# Side-chain substitutions in a nanobody against an HPt domain protein

The target was an HPt domain-containing protein from Rhodobacterales. Histidine phosphotransfer (HPt) domains typically relay phosphoryl groups in two-component signalling.

Target sequence: MIDWSQVKSLRADVGPEDFDEVVELFLEEVEEVVTRLKQDADVNELENDLHFLKGSAMNLGFSEFSALCQDGELRAAEGRGDEINLSKVVECYAVSKKAFVTDLPQVLH

Starting nanobody (VHH) sequence: QLQLVESGGGLVQAGGSMRLSCAASRNISLYYMGWHRQAPGKQRELVAKILLKTTEYADSVKGRFTISRDNTKNTVYLQMNSLKVEDTAVYYCAASDLRTGYDYWGQGTQVTVSS

The predicted pose of the binder on its target:
Amino acid sequence: MIDWSQVKSLRADVGPEDFDEVVELFLEEVEEVVTRLKQDADVNELENDLHFLKGSAMNLGFSEFSALCQDGELRAAEGRGDEINLSKVVECYAVSKKAFVTDLPQVLH
Amino acid sequence: QLQLVESGGGLVQAGGSMRLSCAASRNISLYYMGWHRQAPGKQRELVAKILLKTTEYADSVKGRFTISRDNTKNTVYLQMNSLKVEDTAVYYCAASDLRTGYDYWGQGTQVTVSS
């Protein structure tokens, strides 16, 4: 699910001229981390990675994904990183990105 | 941590020009970069800010100052033309992280405009 009011707020903050490039930059940074979680997650970096994903994804309105990252961040901070379902985190990102890209042109009218 | 180092300040005659530089310790693509200034006995005020292509200027400097950035060098510039005595201040480079809203500040560089 995408919080489109947050997406519109981001567009207002950065301006229409910069919005597309800002979104692209956010997605690039988020995907670099998501790819690392999928391929070679480091339990010692999990808290930092999930913290980063939580904050960056919320800017794009990925509210379900951000909430999932927040839960994982809290578990990692408590030394419970082994309880985090990283496959669910990766899949939630993929679903969120697809919804975002598909609907974005229509929502911004 | 993002570190910001200003350079280029000094003494200049009224009507003259000066260019300030701000070197950042890492990639600044998702930061609002800006210049603020503080004259003696006054509050710090925004002079100019830039994200990617979007710029904003204080009314008092519009048309005289130009902010720019070179992301390949992680550097932000302030070109100051037609300087006035009232432009005398300590100029600070600032960065606001677009992701978190956290602000980073440089140490400041003195600009003195003499009549």

The site was mostly helical. On the target, Val14, Val22, Leu25 and Phe26 formed a hydrophobic patch, accompanied by the acidic residues Asp13, Glu17, Asp18, Glu21 and Glu29. Gly15 and Glu17 lay in a loop, and a later helical stretch supplied Phe52, Gly55, Ser56 and Asn59. The nanobody approached with all three of its complementarity-determining loops, CDR1, CDR2 and CDR3.

Each trial made one mutation in the current lead, the best nanobody up to that point, and was compared with it. All structures and outcomes here were computed predictions, with no affinities measured.

## 1. Ser29Val

Ser29Val in CDR1 lowered predicted affinity sharply. Serine had rested against target Leu25, whereas the valine variant could not be placed reliably on the target. Valine might seem a natural partner for leucine, but its branched, nonpolar side chain may have suited this part of the loop poorly.

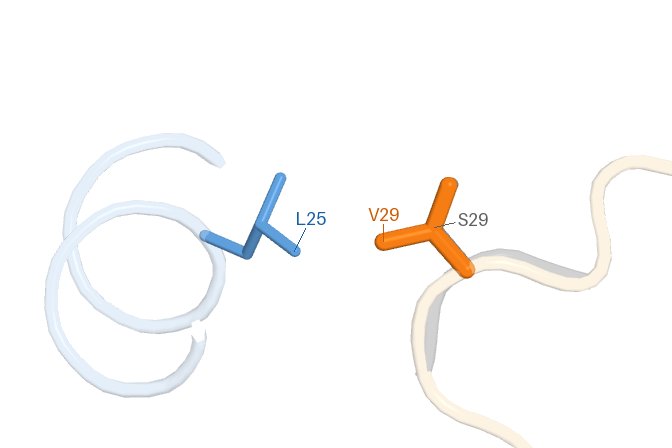
Ser29Val overlaid on the earlier pose beside target Leu25, with the old side chain in gray, the new one in orange and the target in blue. Here and below, any dashes link polar atoms that lie close in one sampled model; the description keeps to bonds found in a majority of the models.

## 2. Tyr32Met

Tyr32Met, also in CDR1, scored below the current lead. Tyrosine had donated a hydrogen bond to the backbone of target Asp13, and with methionine the binding mode became uncertain. The mutation removed both a hydroxyl and an aromatic ring, so this trial alone could not separate their contributions.

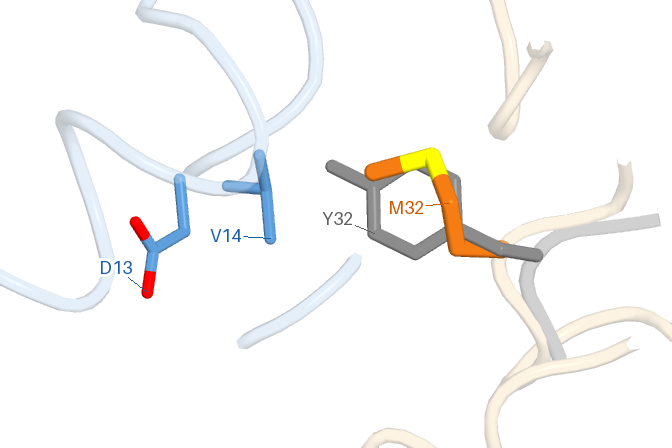
Tyr32Met with target Asp13 and Val14.

## 3. Arg99Trp

The CDR3 mutation Arg99Trp was predicted to be deleterious. Arginine had lain against target Phe26, formed a salt bridge with Glu29 and hydrogen-bonded through its backbone to Asn59. The variant gave no dependable complex. Tryptophan offers ample nonpolar surface but no positive charge, so losing the pairing with Glu29 was a plausible cause.

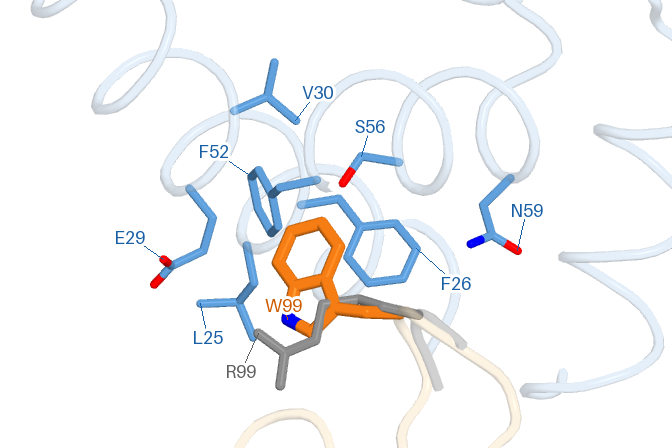
Arg99Trp among target residues including Phe26, Glu29, Phe52 and Asn59.

## 4. Leu98Arg

With Leu98Arg in CDR3, predicted affinity was much lower. Leucine had nestled against target Val14, Val22 and Phe26, and the arginine variant had no well-defined position. Bringing a charged group onto this hydrophobic patch probably cost more than the surrounding acids could repay.

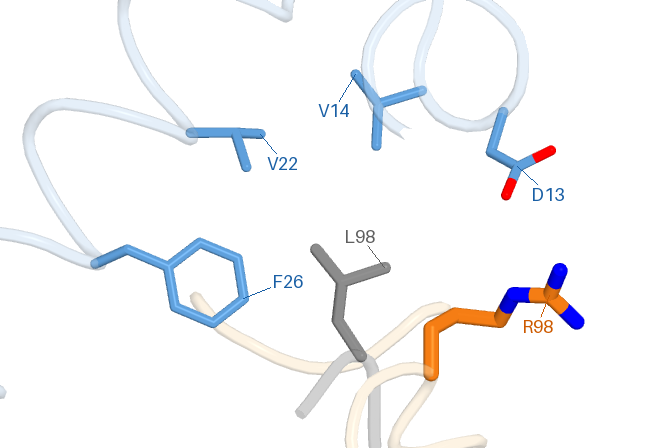
Leu98Arg superimposed on the earlier pose, with target Asp13, Val14, Val22 and Phe26.

## 5. Leu98Tyr

Leu98Tyr scored far below the current lead. Leucine's contacts with the same three target residues gave way to an uncertain arrangement. Since tyrosine is largely hydrophobic, the result suggested that its long, flat shape or its hydroxyl was hard to accommodate.

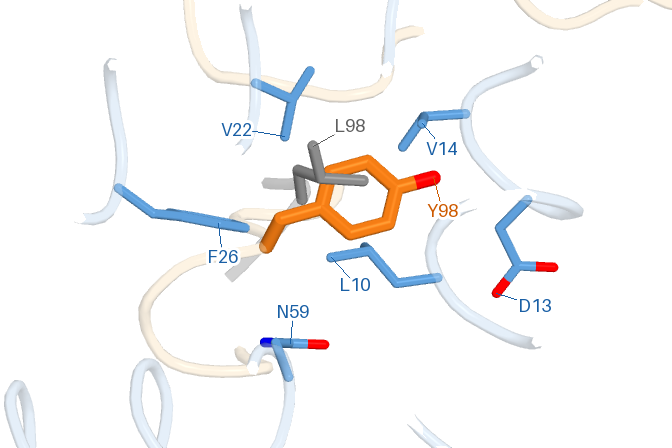
Leu98Tyr with target residues including Val14, Val22, Phe26 and Asn59.

## 6. Leu98Ile

Leu98Ile decreased predicted affinity, though less than arginine or tyrosine had. Even this isomer of leucine produced no reliable fit against target Val14, Val22 and Phe26. Isoleucine keeps the size and nonpolar character but branches nearer the backbone, which implied that shape mattered here too.

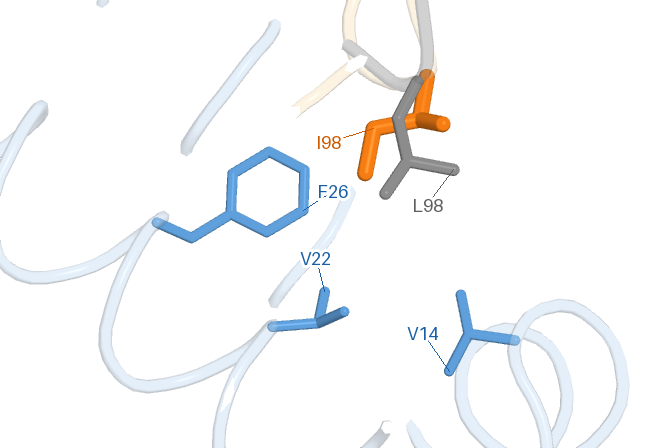
Leu98Ile laid onto the earlier pose beside target Val14, Val22 and Phe26.

## 7. Leu51Asp

In CDR2, Leu51Asp gave lower predicted affinity. Leucine had made a hydrophobic contact with target Val14, and the variant's placement was unresolved. A short carboxylate would be expected to cover valine poorly, and it may also have been repelled by nearby target Asp13 and Asp18.

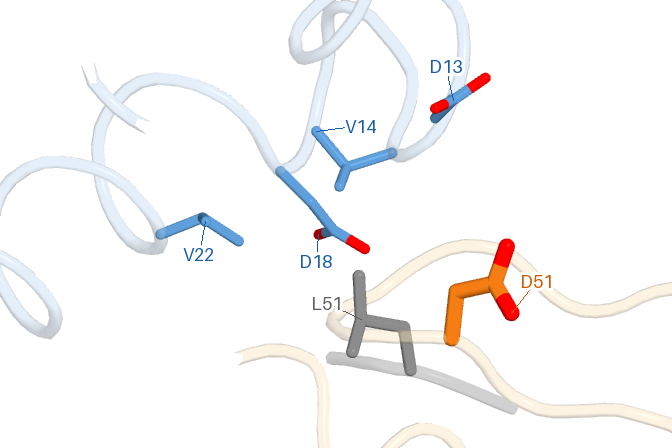
Leu51Asp on the earlier pose, with target Asp13, Val14, Asp18 and Val22.

## 8. Ser29Asp

Ser29Asp in CDR1 gave higher predicted affinity, and the variant became the current lead. Where serine had packed against target Leu25, aspartate only grazed it, and binder Leu52 also lost its contact with Leu25. These contacts did not explain the gain. Taken with Ser29Val, the result may have reflected a preference of the loop for a small polar residue.

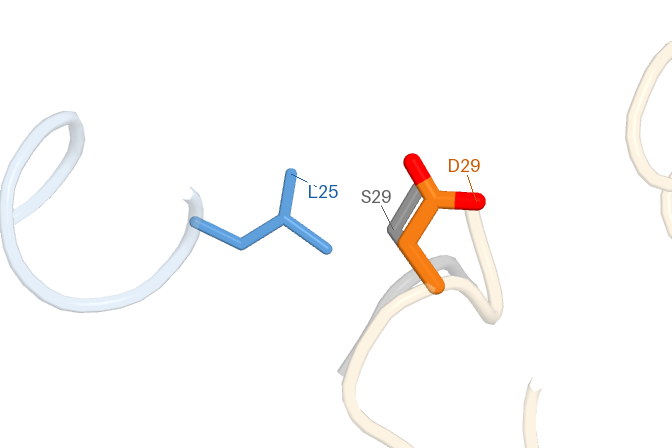
Ser29Asp beside target Leu25.

## 9. Leu30Asn

Leu30Asn in CDR1 was predicted to be strongly deleterious. Leucine had covered target Leu25 and Phe26, but no convincing complex emerged with asparagine. The two side chains branch similarly, so the likely problem was a polar amide facing a surface with little to offer for hydrogen bonding.

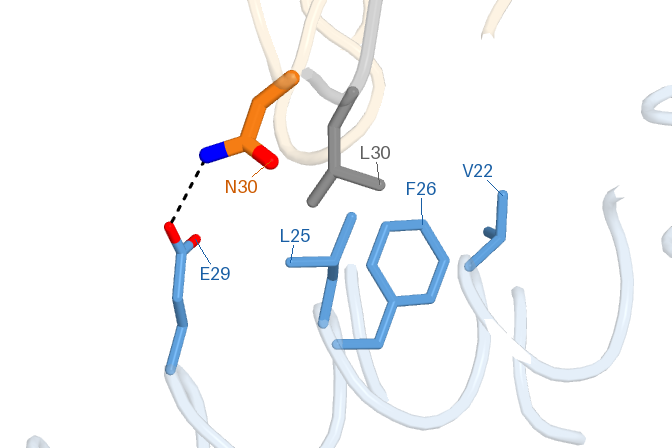
Leu30Asn with target Val22, Leu25, Phe26 and Glu29.

## 10. Leu51Tyr

Predicted affinity decreased greatly with Leu51Tyr. The leucine in CDR2 had sat against target Val14, while the tyrosine variant could not be positioned with confidence. A large, rigid ring may have crowded this part of the interface.

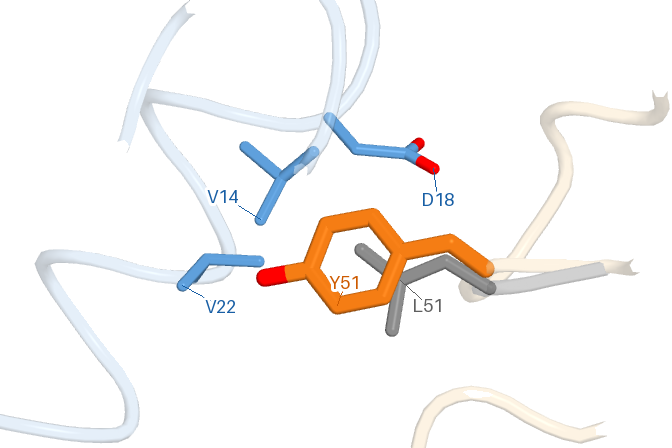
Leu51Tyr overlaid on the earlier pose near target Val14, Asp18 and Val22.

## 11. Leu98Tyr

Leu98Tyr, now made in the nanobody carrying Asp29, again scored far below the current lead. In this background, leucine had touched target Val14 and Phe26, and its backbone had hydrogen-bonded to Asn59. Tyrosine once more left the binding mode uncertain, suggesting that the change in CDR1 had not eased the demands on position 98.

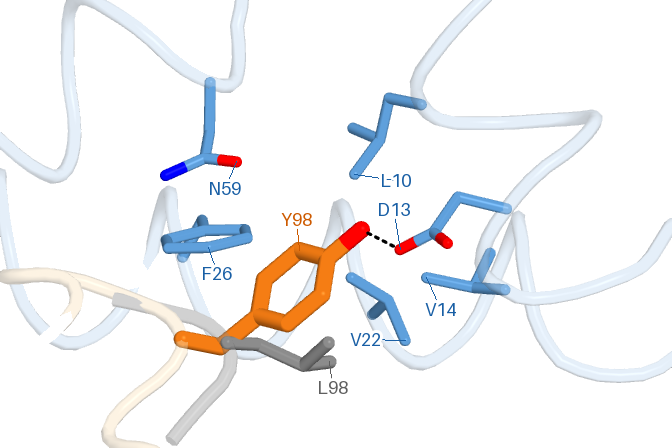
Leu98Tyr in the Asp29 background, with target residues including Val14, Val22, Phe26 and Asn59.

## 12. Thr54Val

Thr54Val in CDR2 caused a large decrease in predicted affinity. Threonine had hydrogen-bonded to the backbone of target Val14 and had engaged Asp18 through both its side chain and its backbone. The variant yielded no trustworthy arrangement. Valine has nearly the same shape, with a methyl replacing the hydroxyl, so the comparison pointed to the hydroxyl's hydrogen bonds as the important feature.

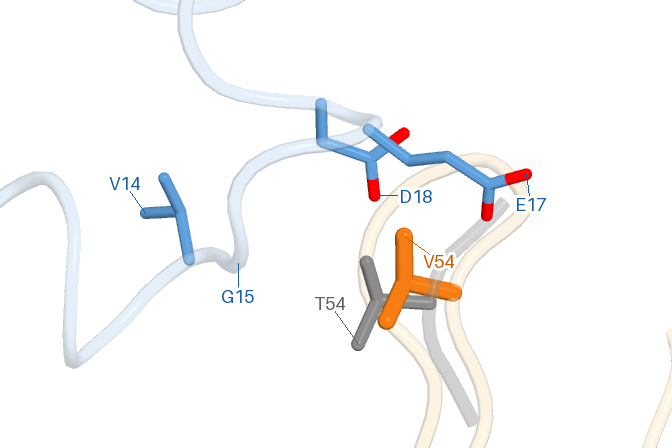
Thr54Val placed on the earlier pose, with target Val14, Gly15, Glu17 and Asp18.

## 13. Thr100Asn

The CDR3 mutation Thr100Asn was predicted to be beneficial and joined Asp29 in the current lead. Neither threonine nor asparagine made a consistent contact with the target, so direct interactions offered no explanation. An effect on the loop presenting binder Leu98 and Arg99 was one possibility.

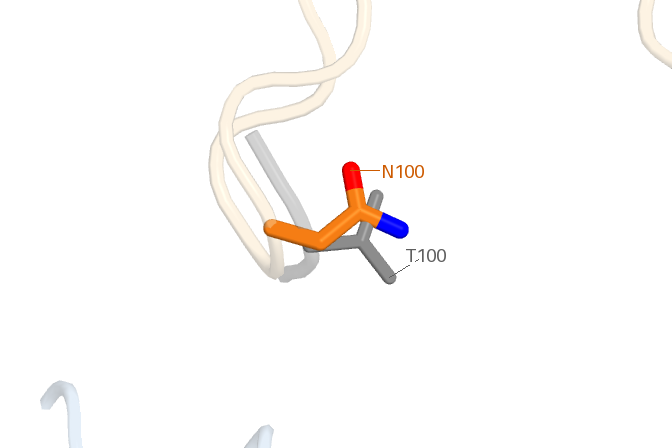
Thr100Asn, with no target residue close enough to be drawn.

## 14. Leu98Asp

Leu98Asp left predicted affinity much lower. Leucine had contacted target Val14 in the current lead, and with aspartate the complex was poorly defined. Both charges had now fared badly at this position, consistent with a penalty for burying charge against the hydrophobic patch.

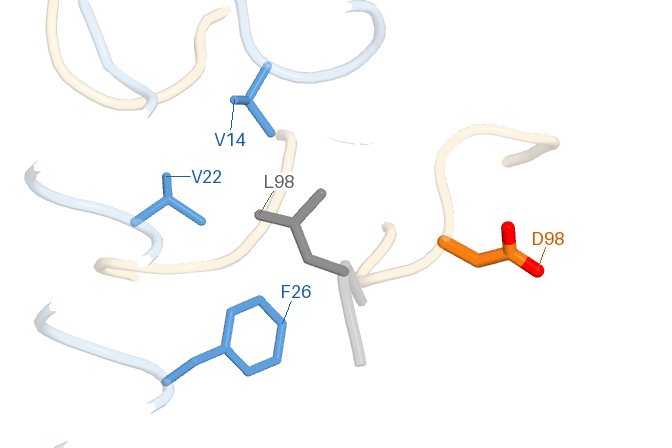
Leu98Asp superimposed on the earlier pose beside target Val14, Val22 and Phe26.

## 15. Lys53Asn

Lys53Asn in CDR2 scored below the current lead. Lysine's backbone hydrogen bond to target Asp18 survived, and asparagine added a side-chain hydrogen bond to Asp18 along with packing against Glu17. Extra contacts therefore did not ensure higher predicted affinity. Lysine's positive charge may have been worth more beside these acids, even without a defined salt bridge.

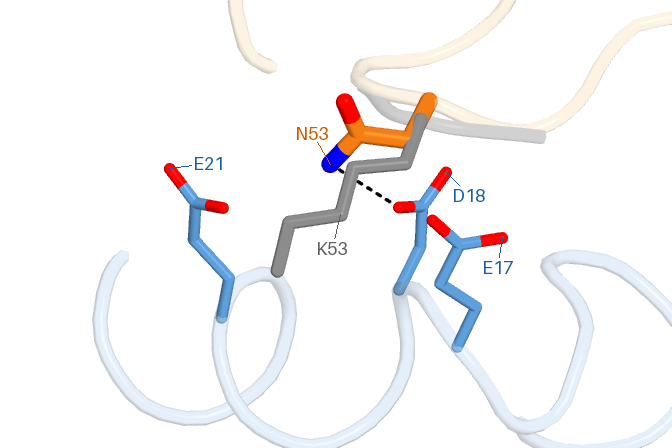
Lys53Asn with target Glu17, Asp18 and Glu21.

## 16. Leu51His

Predicted affinity was far lower for Leu51His. Leucine had packed against target Val14, whereas the histidine variant had no reliable placement. Its polar, planar ring probably matched the valine surface less well than an aliphatic side chain did.

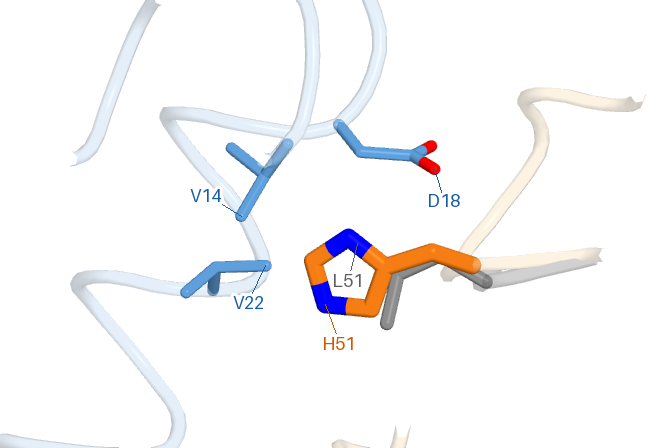
Leu51His laid onto the earlier pose, with target Val14, Asp18 and Val22.

## 17. Tyr32Trp

Tyr32Trp in CDR1 increased predicted affinity and was carried forward with Asp29 and Asn100. By this stage, tyrosine no longer showed its initial hydrogen bond and only brushed target Asp13 and Val14. Tryptophan did the same, so the contacts left the gain unexplained. Alongside the loss with methionine, the result suggested that an aromatic ring mattered more here than the hydroxyl.

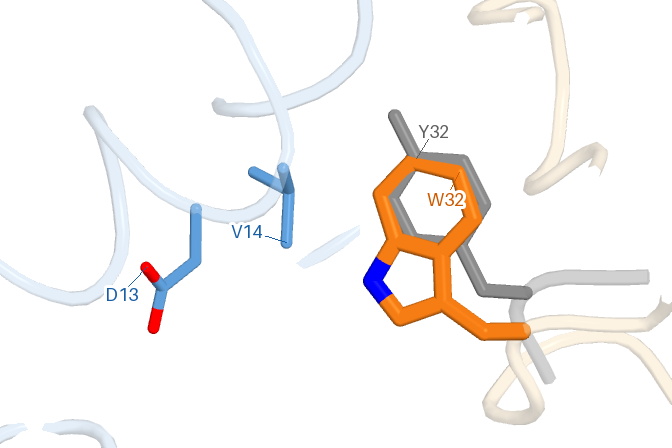
Tyr32Trp beside target Asp13 and Val14.

## 18. Leu51Asn

Leu51Asn scored far below the current lead. Leucine's packing against target Val14 was reduced to glancing contacts with Val14, Asp18 and Val22, and neighboring binder Leu52 lost its backbone hydrogen bond to Asp18. Leu51 may therefore have both covered the valine and helped hold CDR2 in position for hydrogen bonding.

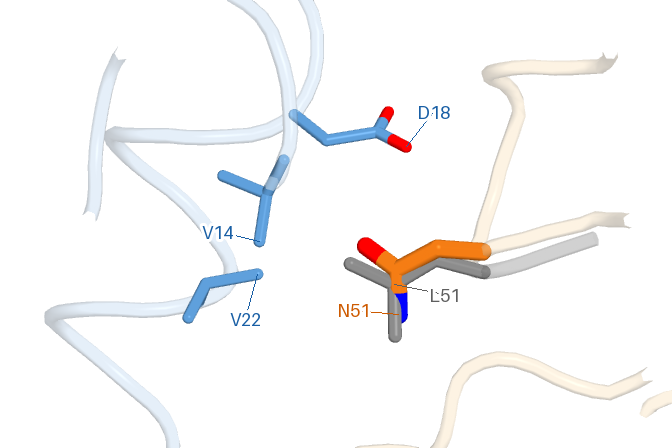
Leu51Asn with target Val14, Asp18 and Val22.

## The final design

The best design was the variant from trial 17, combining Ser29Asp, Tyr32Trp and Thr100Asn. It scored far above the starting nanobody, and its interface was predicted with confidence.

Final sequence: QLQLVESGGGLVQAGGSMRLSCAASRNIDLYWMGWHRQAPGKQRELVAKILLKTTEYADSVKGRFTISRDNTKNTVYLQMNSLKVEDTAVYYCAASDLRNGYDYWGQGTQVTVSS

In the final model, binder Asp29 and Leu52 both packed against target Leu25, although those contacts had faded in trial 8. Neither Trp32 nor Asn100 was among the main contacting residues.

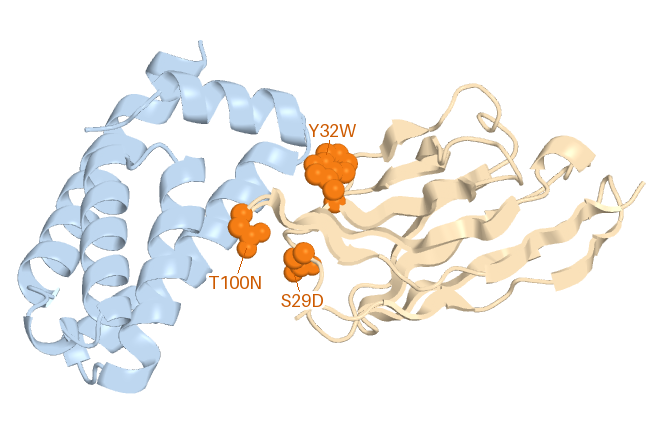
The whole final complex, with the target in pale blue, the binder in pale orange and the side chains that differ from the start as orange spheres.

## What this target wants from a binder

The predictions favored leucines over the hydrophobic patch. In the final model, binder Leu30 met target Val22, Leu25 and Phe26, binder Leu51 met Val14, and binder Leu98 met Val14 and Val22. Every replacement tried at these positions lowered predicted affinity, including the closely related isoleucine at 98.

Around the patch, the predictions favored hydrogen-bond donors and positive charge. The backbones of binder Leu52, Lys53 and Thr54 converged on target Asp18, and the Thr54 hydroxyl bonded to Asp18 and the backbone of Val14. Lysine was preferred to asparagine at 53, beside target Glu17, and arginine to tryptophan at 99, where it paired with Glu29 and lay against Phe26. Leu52 also packed against target Asp18, Glu21 and Leu25, but was never varied.

The predicted gains came at positions with light or no contact, from aspartate at 29, tryptophan at 32 and asparagine at 100, for reasons that remained uncertain. The predictions argued against putting charged, polar or aromatic side chains in place of the tested leucines, introducing valine at 29, removing the hydroxyl at 54, or giving up the positive residues at 53 and 99.